The target is an L-PSP endoribonuclease from Agaricomycetes fungi, and the binder is a helical miniprotein of 71 residues.

Target sequence: MASVQKINSDENPKHTHILSHATKVPGLIFLSGQTPVGQDGKVVAGGIKEHTAQCITNLGNVLKAAGSSWENVVKVNVYLKNMDDFGSMNEVYEKLLPAPKPARTCIQAAKLPNDVDVEIEAIAAY

Starting binder sequence: QEERLKLTSEDKQTIAIVEVFAEDNPEIKELLKKIKNPDTMLRALREFRKNKGFSVAKLAKILRKYIKEEQ

Predicted complex (target, then binder):
Amino acid sequence: MASVQKINSDENPKHTHILSHATKVPGLIFLSGQTPVGQDGKVVAGGIKEHTAQCITNLGNVLKAAGSSWENVVKVNVYLKNMDDFGSMNEVYEKLLPAPKPARTCIQAAKLPNDVDVEIEAIAAY
Amino acid sequence: QEERLKLTSEDKQTIAIVEVFAEDNPEIKELLKKIKNPDTMLRALREFRKNKGFSVAKLAKILRKYIKEEQ
Repeated sequence: MASVQKINSDENPKHTHILSHATKVPGLIFLSGQTPVGQDGKVVAGGIKEHTAQCITNLGNVLKAAGSSWENVVKVNVYLKNMDDFGSMNEVYEKLLPAPKPARTCIQAAKLPNDVDVEIEAIAAY
Repeated sequence: QEERLKLTSEDKQTIAIVEVFAEDNPEIKELLKKIKNPDTMLRALREFRKNKGFSVAKLAKILRKYIKEEQ
């Protein structure tokens, strides 16, 4: 079996009883989905634009802890509570992620943890 | 030399977030113009990042604080 590292960032809330922020195998890092929470575990104030920025920041913290960066992300999944937020989410996503953009899927989820309006997960190379 | 602050990757990320917020929030644009000293601006941005969680309301509060400091 290839080696597996379990990685957590001190900059994000930890839930190590049930997940690691990322797992790292040779060549690839799999990041847990991030909701728009601050370090205190509470959803940040505002709407979808603030929440998208927070999710992207939270993933960035984990990427750094795993020895990677947004430039090395190969796949993103975006989960929206309401697909009507697609345009507003994309405005933030486009500006915050470096070009060229990774592969992406975006879907509307029936319900997200804490009934949040967005969750984002990623897979990265390193 | 003082015009070329050494920015970390975290500083650059914070700047990008602030720019996103400023585009849709004229209050933020106006507050940003009122901080003239680059060192003061960098301290405000770093305080914004230290308060884990990015919101327009928190940004406005922090910017108003540092505007007073420059006076």

The site lies mainly on the target's helices, in the stretches K49 to K64 and E91 to L96, with loop residues such as Q39, V44 and A45 alongside. All structures and binding effects described here are predicted by computer, and none is measured in a laboratory.

At the start, the binder's first helix lays I17, V20 and F21 against target L96, V92, K95 and E50. Binder E10, E23 and D24 form salt bridges with target K64, K95 and K49, respectively. The binder loop from K52 to S55 reaches target E11, Q39, A45, Q54 and T57. Every swap is in the binder, and each design is compared with the working design, the best so far.

## Positions 23 and 53

Problem: What does E23G+G53M do to the starting design?

Solution: It comes out far behind in the prediction, with no reliable placement on the target. Binder E23 pairs with target K95, and glycine both removes that charge and tends to loosen a helix. Methionine adds bulk where binder G53 only grazes target G38, V44 and Q54. Either swap could be responsible.

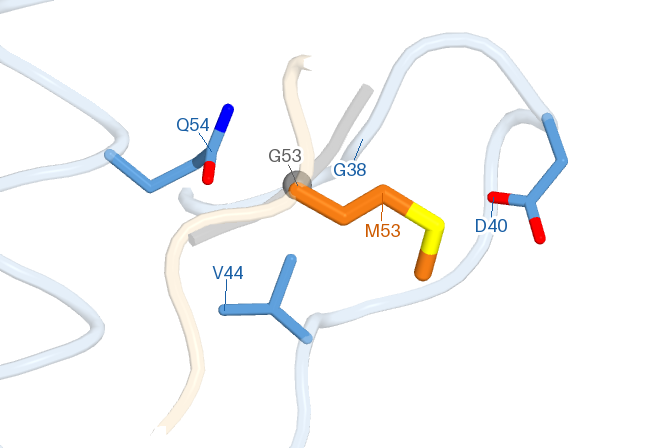
G53M is shown near target G38, D40, V44 and Q54, with the old residue in gray, the new one in orange and the target's residues in blue. These views use one predicted model apiece and draw its polar contacts as dashes; the discussion ignores those that don't recur across predictions.

## Positions 20 and 52

Problem: How does V20I+K52G fare?

Solution: It is predicted to bind more tightly and becomes the working design. Isoleucine keeps valine's contacts with target V92 and K95 and also reaches L96, plausibly filling this greasy patch better. In the loop, glycine gives up lysine's salt bridge to target E11 and only brushes the surface, so that bridge appears dispensable.

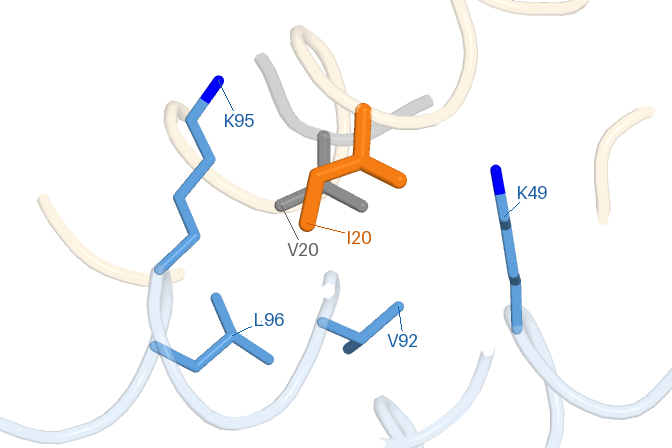
V20I is shown with target K49, V92, K95 and L96.

## Positions 10 and 23

Problem: What follows from E10A+E23R?

Solution: Predicted binding is weaker. Alanine loses the salt bridge to target K64, though it also removes a charge that sits near the similarly negative target E11. Arginine trades the bridge to target K95 for one to E91, but brings positive charge close to target K49. The new pairing apparently fails to cover these costs.

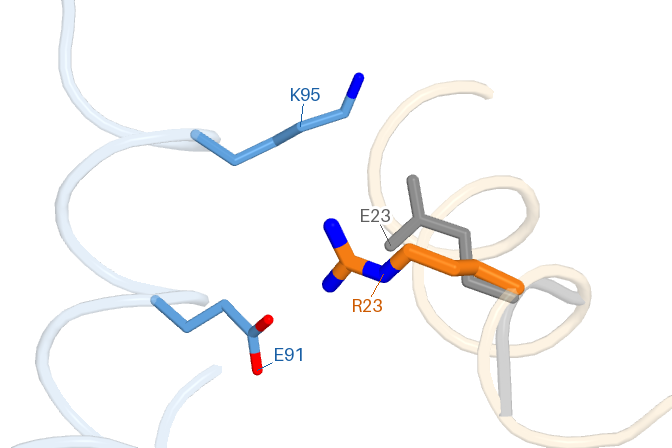
E23R is shown with target E91 and K95.

## Positions 20 and 52

Problem: Where does I20T+G52Q leave the design?

Solution: It comes out behind in the prediction. Threonine holds on to target V92 but loses K95 and L96, and binder I17 slips off target A53. Glutamine adds hydrogen bonds to target E11, N61 and Q54. Such exposed bonds compete with water and may be worth less than the lost nonpolar packing.

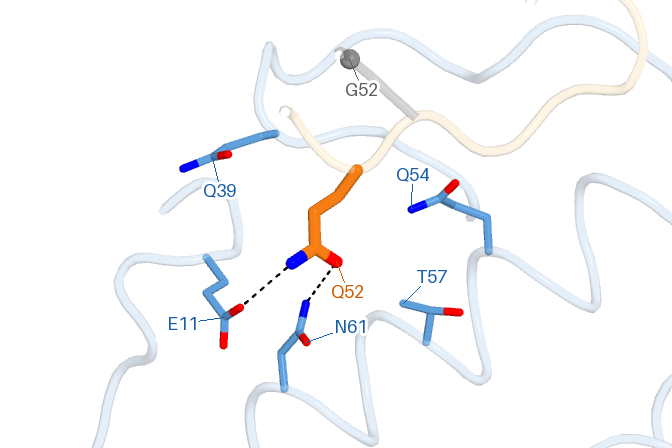
G52Q is shown with target E11, Q39, Q54, T57 and N61, the old binder laid onto the new pose.

## Positions 24 and 52

Problem: What is the effect of D24Q+G52K?

Solution: The design is predicted to bind far more weakly, and no dependable complex emerges. Neutral glutamine cannot keep the salt bridge from binder D24 to target K49. Since the starting design docks with lysine at 52, the lost aspartate is the likelier cause, although it is not tested alone.

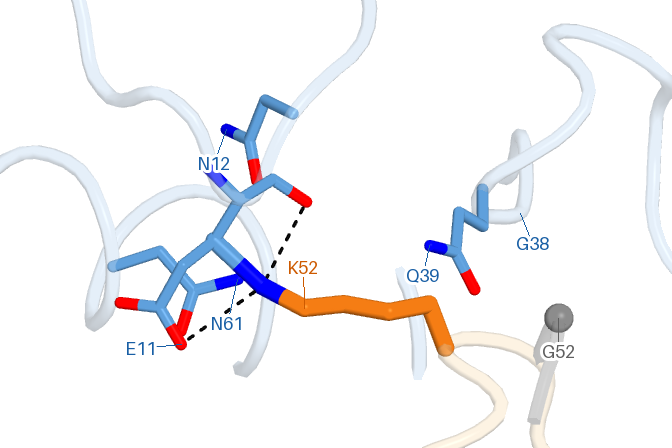
G52K is shown with target E11, N12, G38, Q39 and N61.

## Positions 1 and 20

Problem: How does Q1M+I20V compare?

Solution: It falls behind in the prediction. Binder position 1 makes no lasting contact with either side chain. Valine, one carbon shorter than isoleucine, keeps target K95 but lets go of V92 and L96. This suggests that isoleucine's extra reach matters, and a new backbone hydrogen bond from binder V56 to target E50 does not make up the difference.

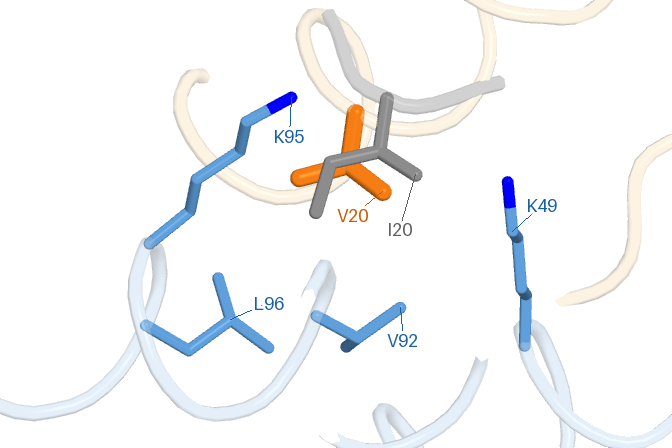
I20V is shown with target K49, V92, K95 and L96.

## Positions 16 and 54

Problem: What happens with A16G+F54A?

Solution: The prediction is for weaker binding. Alanine at binder 54 touches target A53 and Q54, but loses phenylalanine's contact with T57 and its backbone hydrogen bond to Q54. Elsewhere, binder E23 parts from target K95, and binder S55 from target A45. Position 16 hardly meets the target either way, but glycine may soften the helix, so both swaps could contribute.

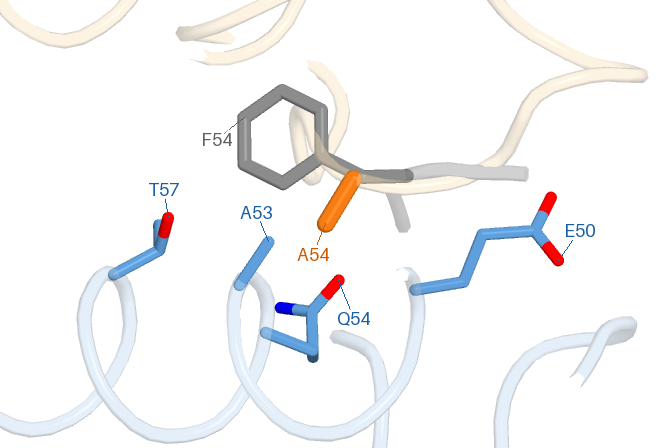
F54A is shown with target E50, A53, Q54 and T57.

## Positions 17 and 19

Problem: What does I17F+E19F bring?

Solution: It comes out far behind in the prediction, without a convincing bound arrangement. Binder I17 nestles against target A53 and L96, where a rigid aromatic ring may not fit. Binder E19 has no regular partner on the target, which makes crowding at 17 the more natural, though unproven, explanation.

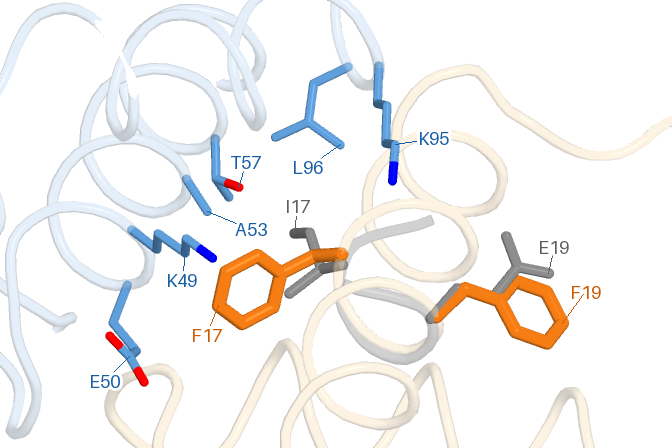
I17F+E19F is shown with target K49, E50, A53, T57, K95 and L96.

## Positions 19 and 49

Problem: How does the design respond to E19A+R49H?

Solution: It is predicted to bind more weakly. Binder 19 stays clear of the target, and the shorter histidine loses the faint touch of binder R49 on target T57 and N61. Such small contact changes do not readily explain the result.

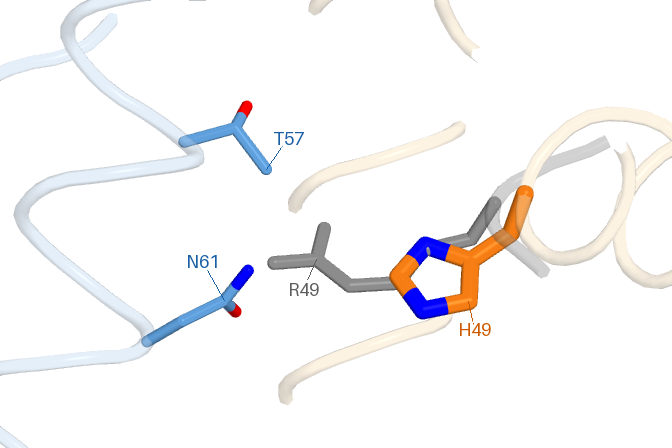
R49H is shown with target T57 and N61.

## Positions 51 and 54

Problem: What comes of N51G+F54I?

Solution: It comes out ahead in the prediction, and both swaps enter the working design. Binder G51 makes a backbone-to-backbone hydrogen bond with target Q39 that asparagine lacks, perhaps because glycine bends more freely at the helix end. Isoleucine keeps the backbone bond to target Q54 and rests against both Q54 and T57. Binder R49 gains a hydrogen bond to target N61, while binder I20 loses touch with target L96. The gain belongs to the pair.

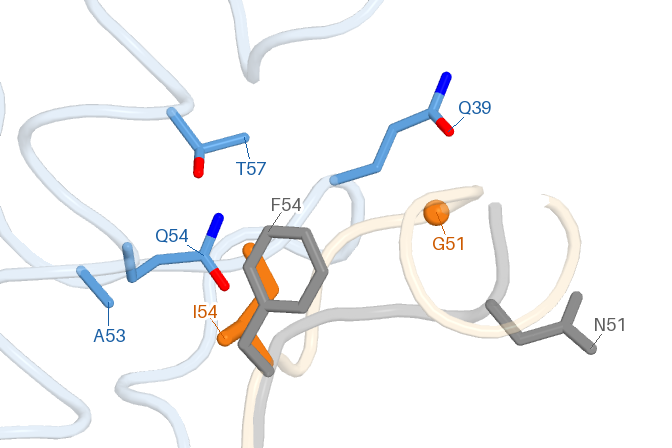
N51G+F54I is shown with target Q39, A53, Q54 and T57.

## Positions 10 and 13

Problem: How does E10S+Q13E turn out?

Solution: Binding is predicted to weaken. Serine loses the salt bridge to target K64. Binder Q13 lies against target L96, whereas glutamate leaves it and merely skims I56 and T57. A charge is probably less welcome than a neutral amide beside this nonpolar surface, but either loss could account for the drop.

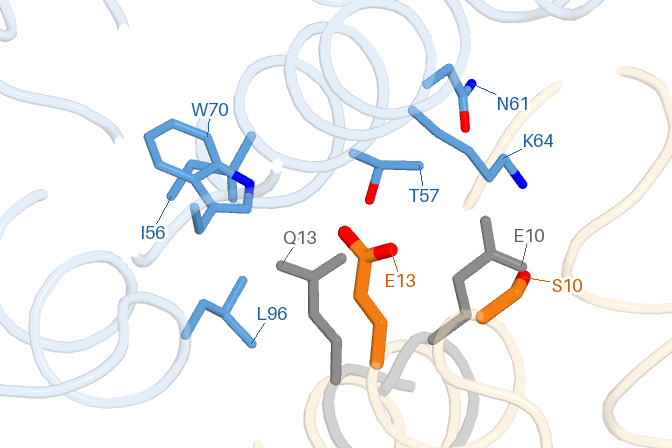
E10S+Q13E is shown with target I56, T57, N61, K64, W70 and L96.

## Positions 24 and 52

Problem: What does D24W+G52L change?

Solution: The design lands far behind in the prediction, and its position on the target becomes uncertain. Tryptophan removes the salt bridge to target K49, while leucine adds bulk near target G38, Q39 and Q54. This echoes D24Q and points to the aspartate, but both designs also replace binder G52.

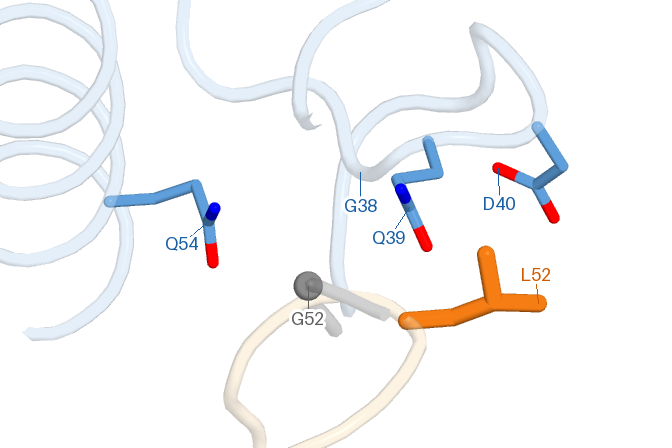
G52L is shown with target G38, Q39, D40 and Q54.

## Positions 10 and 56

Problem: What is the result of E10W+V56Y?

Solution: It is predicted to bind much more weakly. Tryptophan exchanges the salt bridge for packing against target G60, K64, S69 and W70, and tyrosine adds a hydrogen bond to valine's contact with target E50. However, binder I17 leaves target A53, and binder S55 leaves target A45. The large rings may lever the binder out of its seat despite their new contacts.

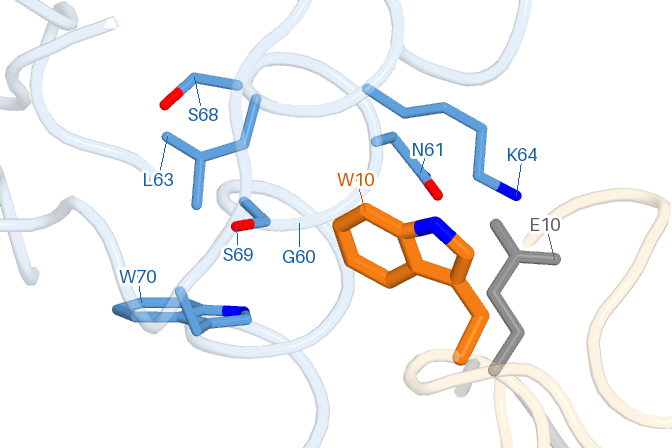
E10W is shown with target G60, N61, L63, K64, S68, S69 and W70.

## Positions 10 and 55

Problem: How does E10V+S55D perform?

Solution: The prediction puts it far behind. Valine makes no lasting contact, so the bridge to target K64 is lost again. Aspartate still touches target A45, as serine does. Placing a charge by that nonpolar residue may add a penalty, but the contacts do not explain the size of the fall.

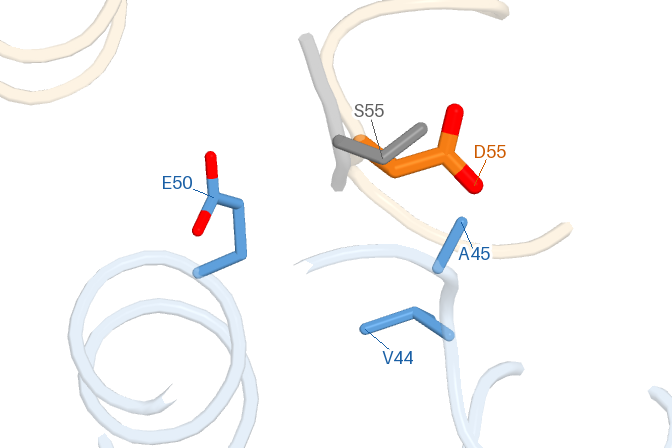
S55D is shown with target V44, A45 and E50.

## Positions 53 and 58

Problem: What happens with G53N+K58A?

Solution: It is predicted to bind far more tightly and takes over as the working design. Asparagine settles against target V44, replacing glycine's backbone hydrogen bond to target Q54. Binder Q13 gains a hydrogen bond to the backbone of target L96, and binder R49 leans on target T57, though it also nears the positive K64. Binder 58 has no lasting contact before or after, but alanine may steady its helix. The swaps' separate shares are unknown.

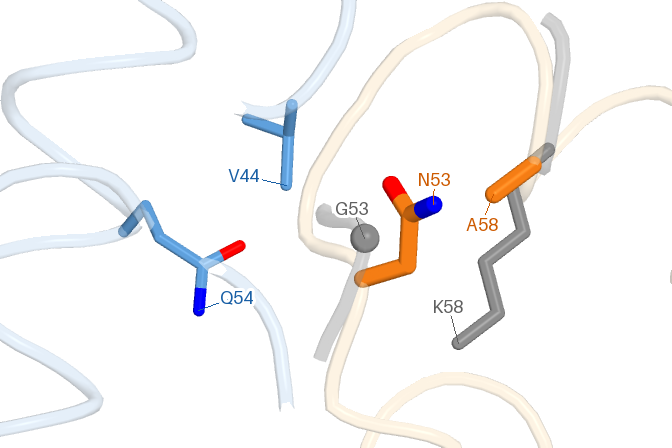
G53N+K58A is shown with target V44 and Q54.

## Positions 23 and 57

Problem: What difference does E23K+A57P make?

Solution: It comes out about level in the prediction, so the working design stays. Binder E23 pairs with target K95 while sitting near the negative E91, and lysine pairs with E91 instead, which looks like an even trade. Proline adds a contact with target A45, with no net gain for the pair.

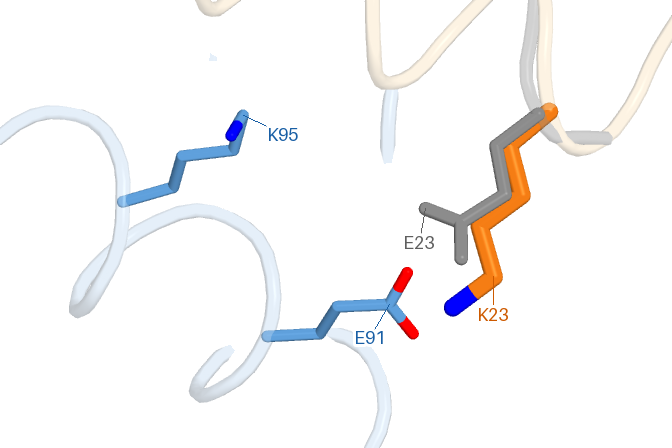
E23K is shown with target E91 and K95.

## What this target wants

The best design carries V20I+N51G+K52G+G53N+F54I+K58A and is predicted to bind far more tightly than the start.

Final binder sequence: QEERLKLTSEDKQTIAIVEIFAEDNPEIKELLKKIKNPDTMLRALREFRKGGNISVAALAKILRKYIKEEQ

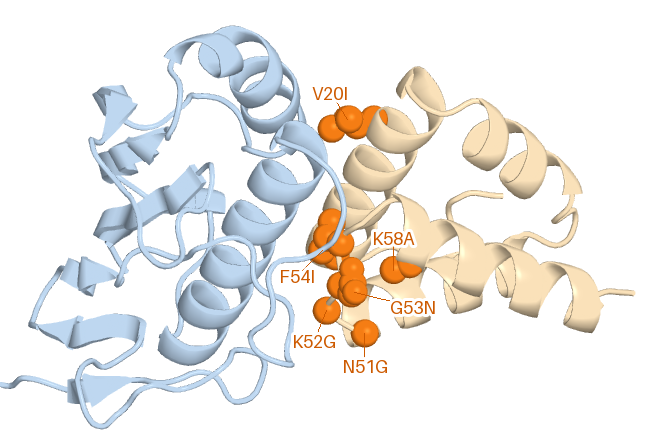
The final complex is shown with the target in pale blue, the binder in pale orange and the side chains that differ from the start as orange spheres.

On the binder's first helix, the predictions favor isoleucine at 17, against target A53 and L96, and at 20, against target V92 and K95. Neutral Q13 bonds to the backbone of target L96, and F21, never varied, lies against target E50. Acidic side chains are favored at 10 and 24, facing target K64 and K49: every design replacing either falls behind, though always with a second swap. Position 23, between target E91 and K95, appears to tolerate either glutamate or lysine.

Around the binder's loop, the predictions favor glycines at 51 and 52, asparagine at 53 against target V44, and isoleucine at 54 against target A53, Q54 and T57. Binder R49 reaches target T57 and N61, and binder V56 meets target E50.

The predictions argue against aromatic bulk at binder 10, 17, 24 and 56, smaller side chains at 20 and 54, and added negative charge at 13 and 55, although each caution rests on paired swaps. Overall, they favor a close fit of medium-sized side chains, flanked by salt bridges, over simply adding contacts.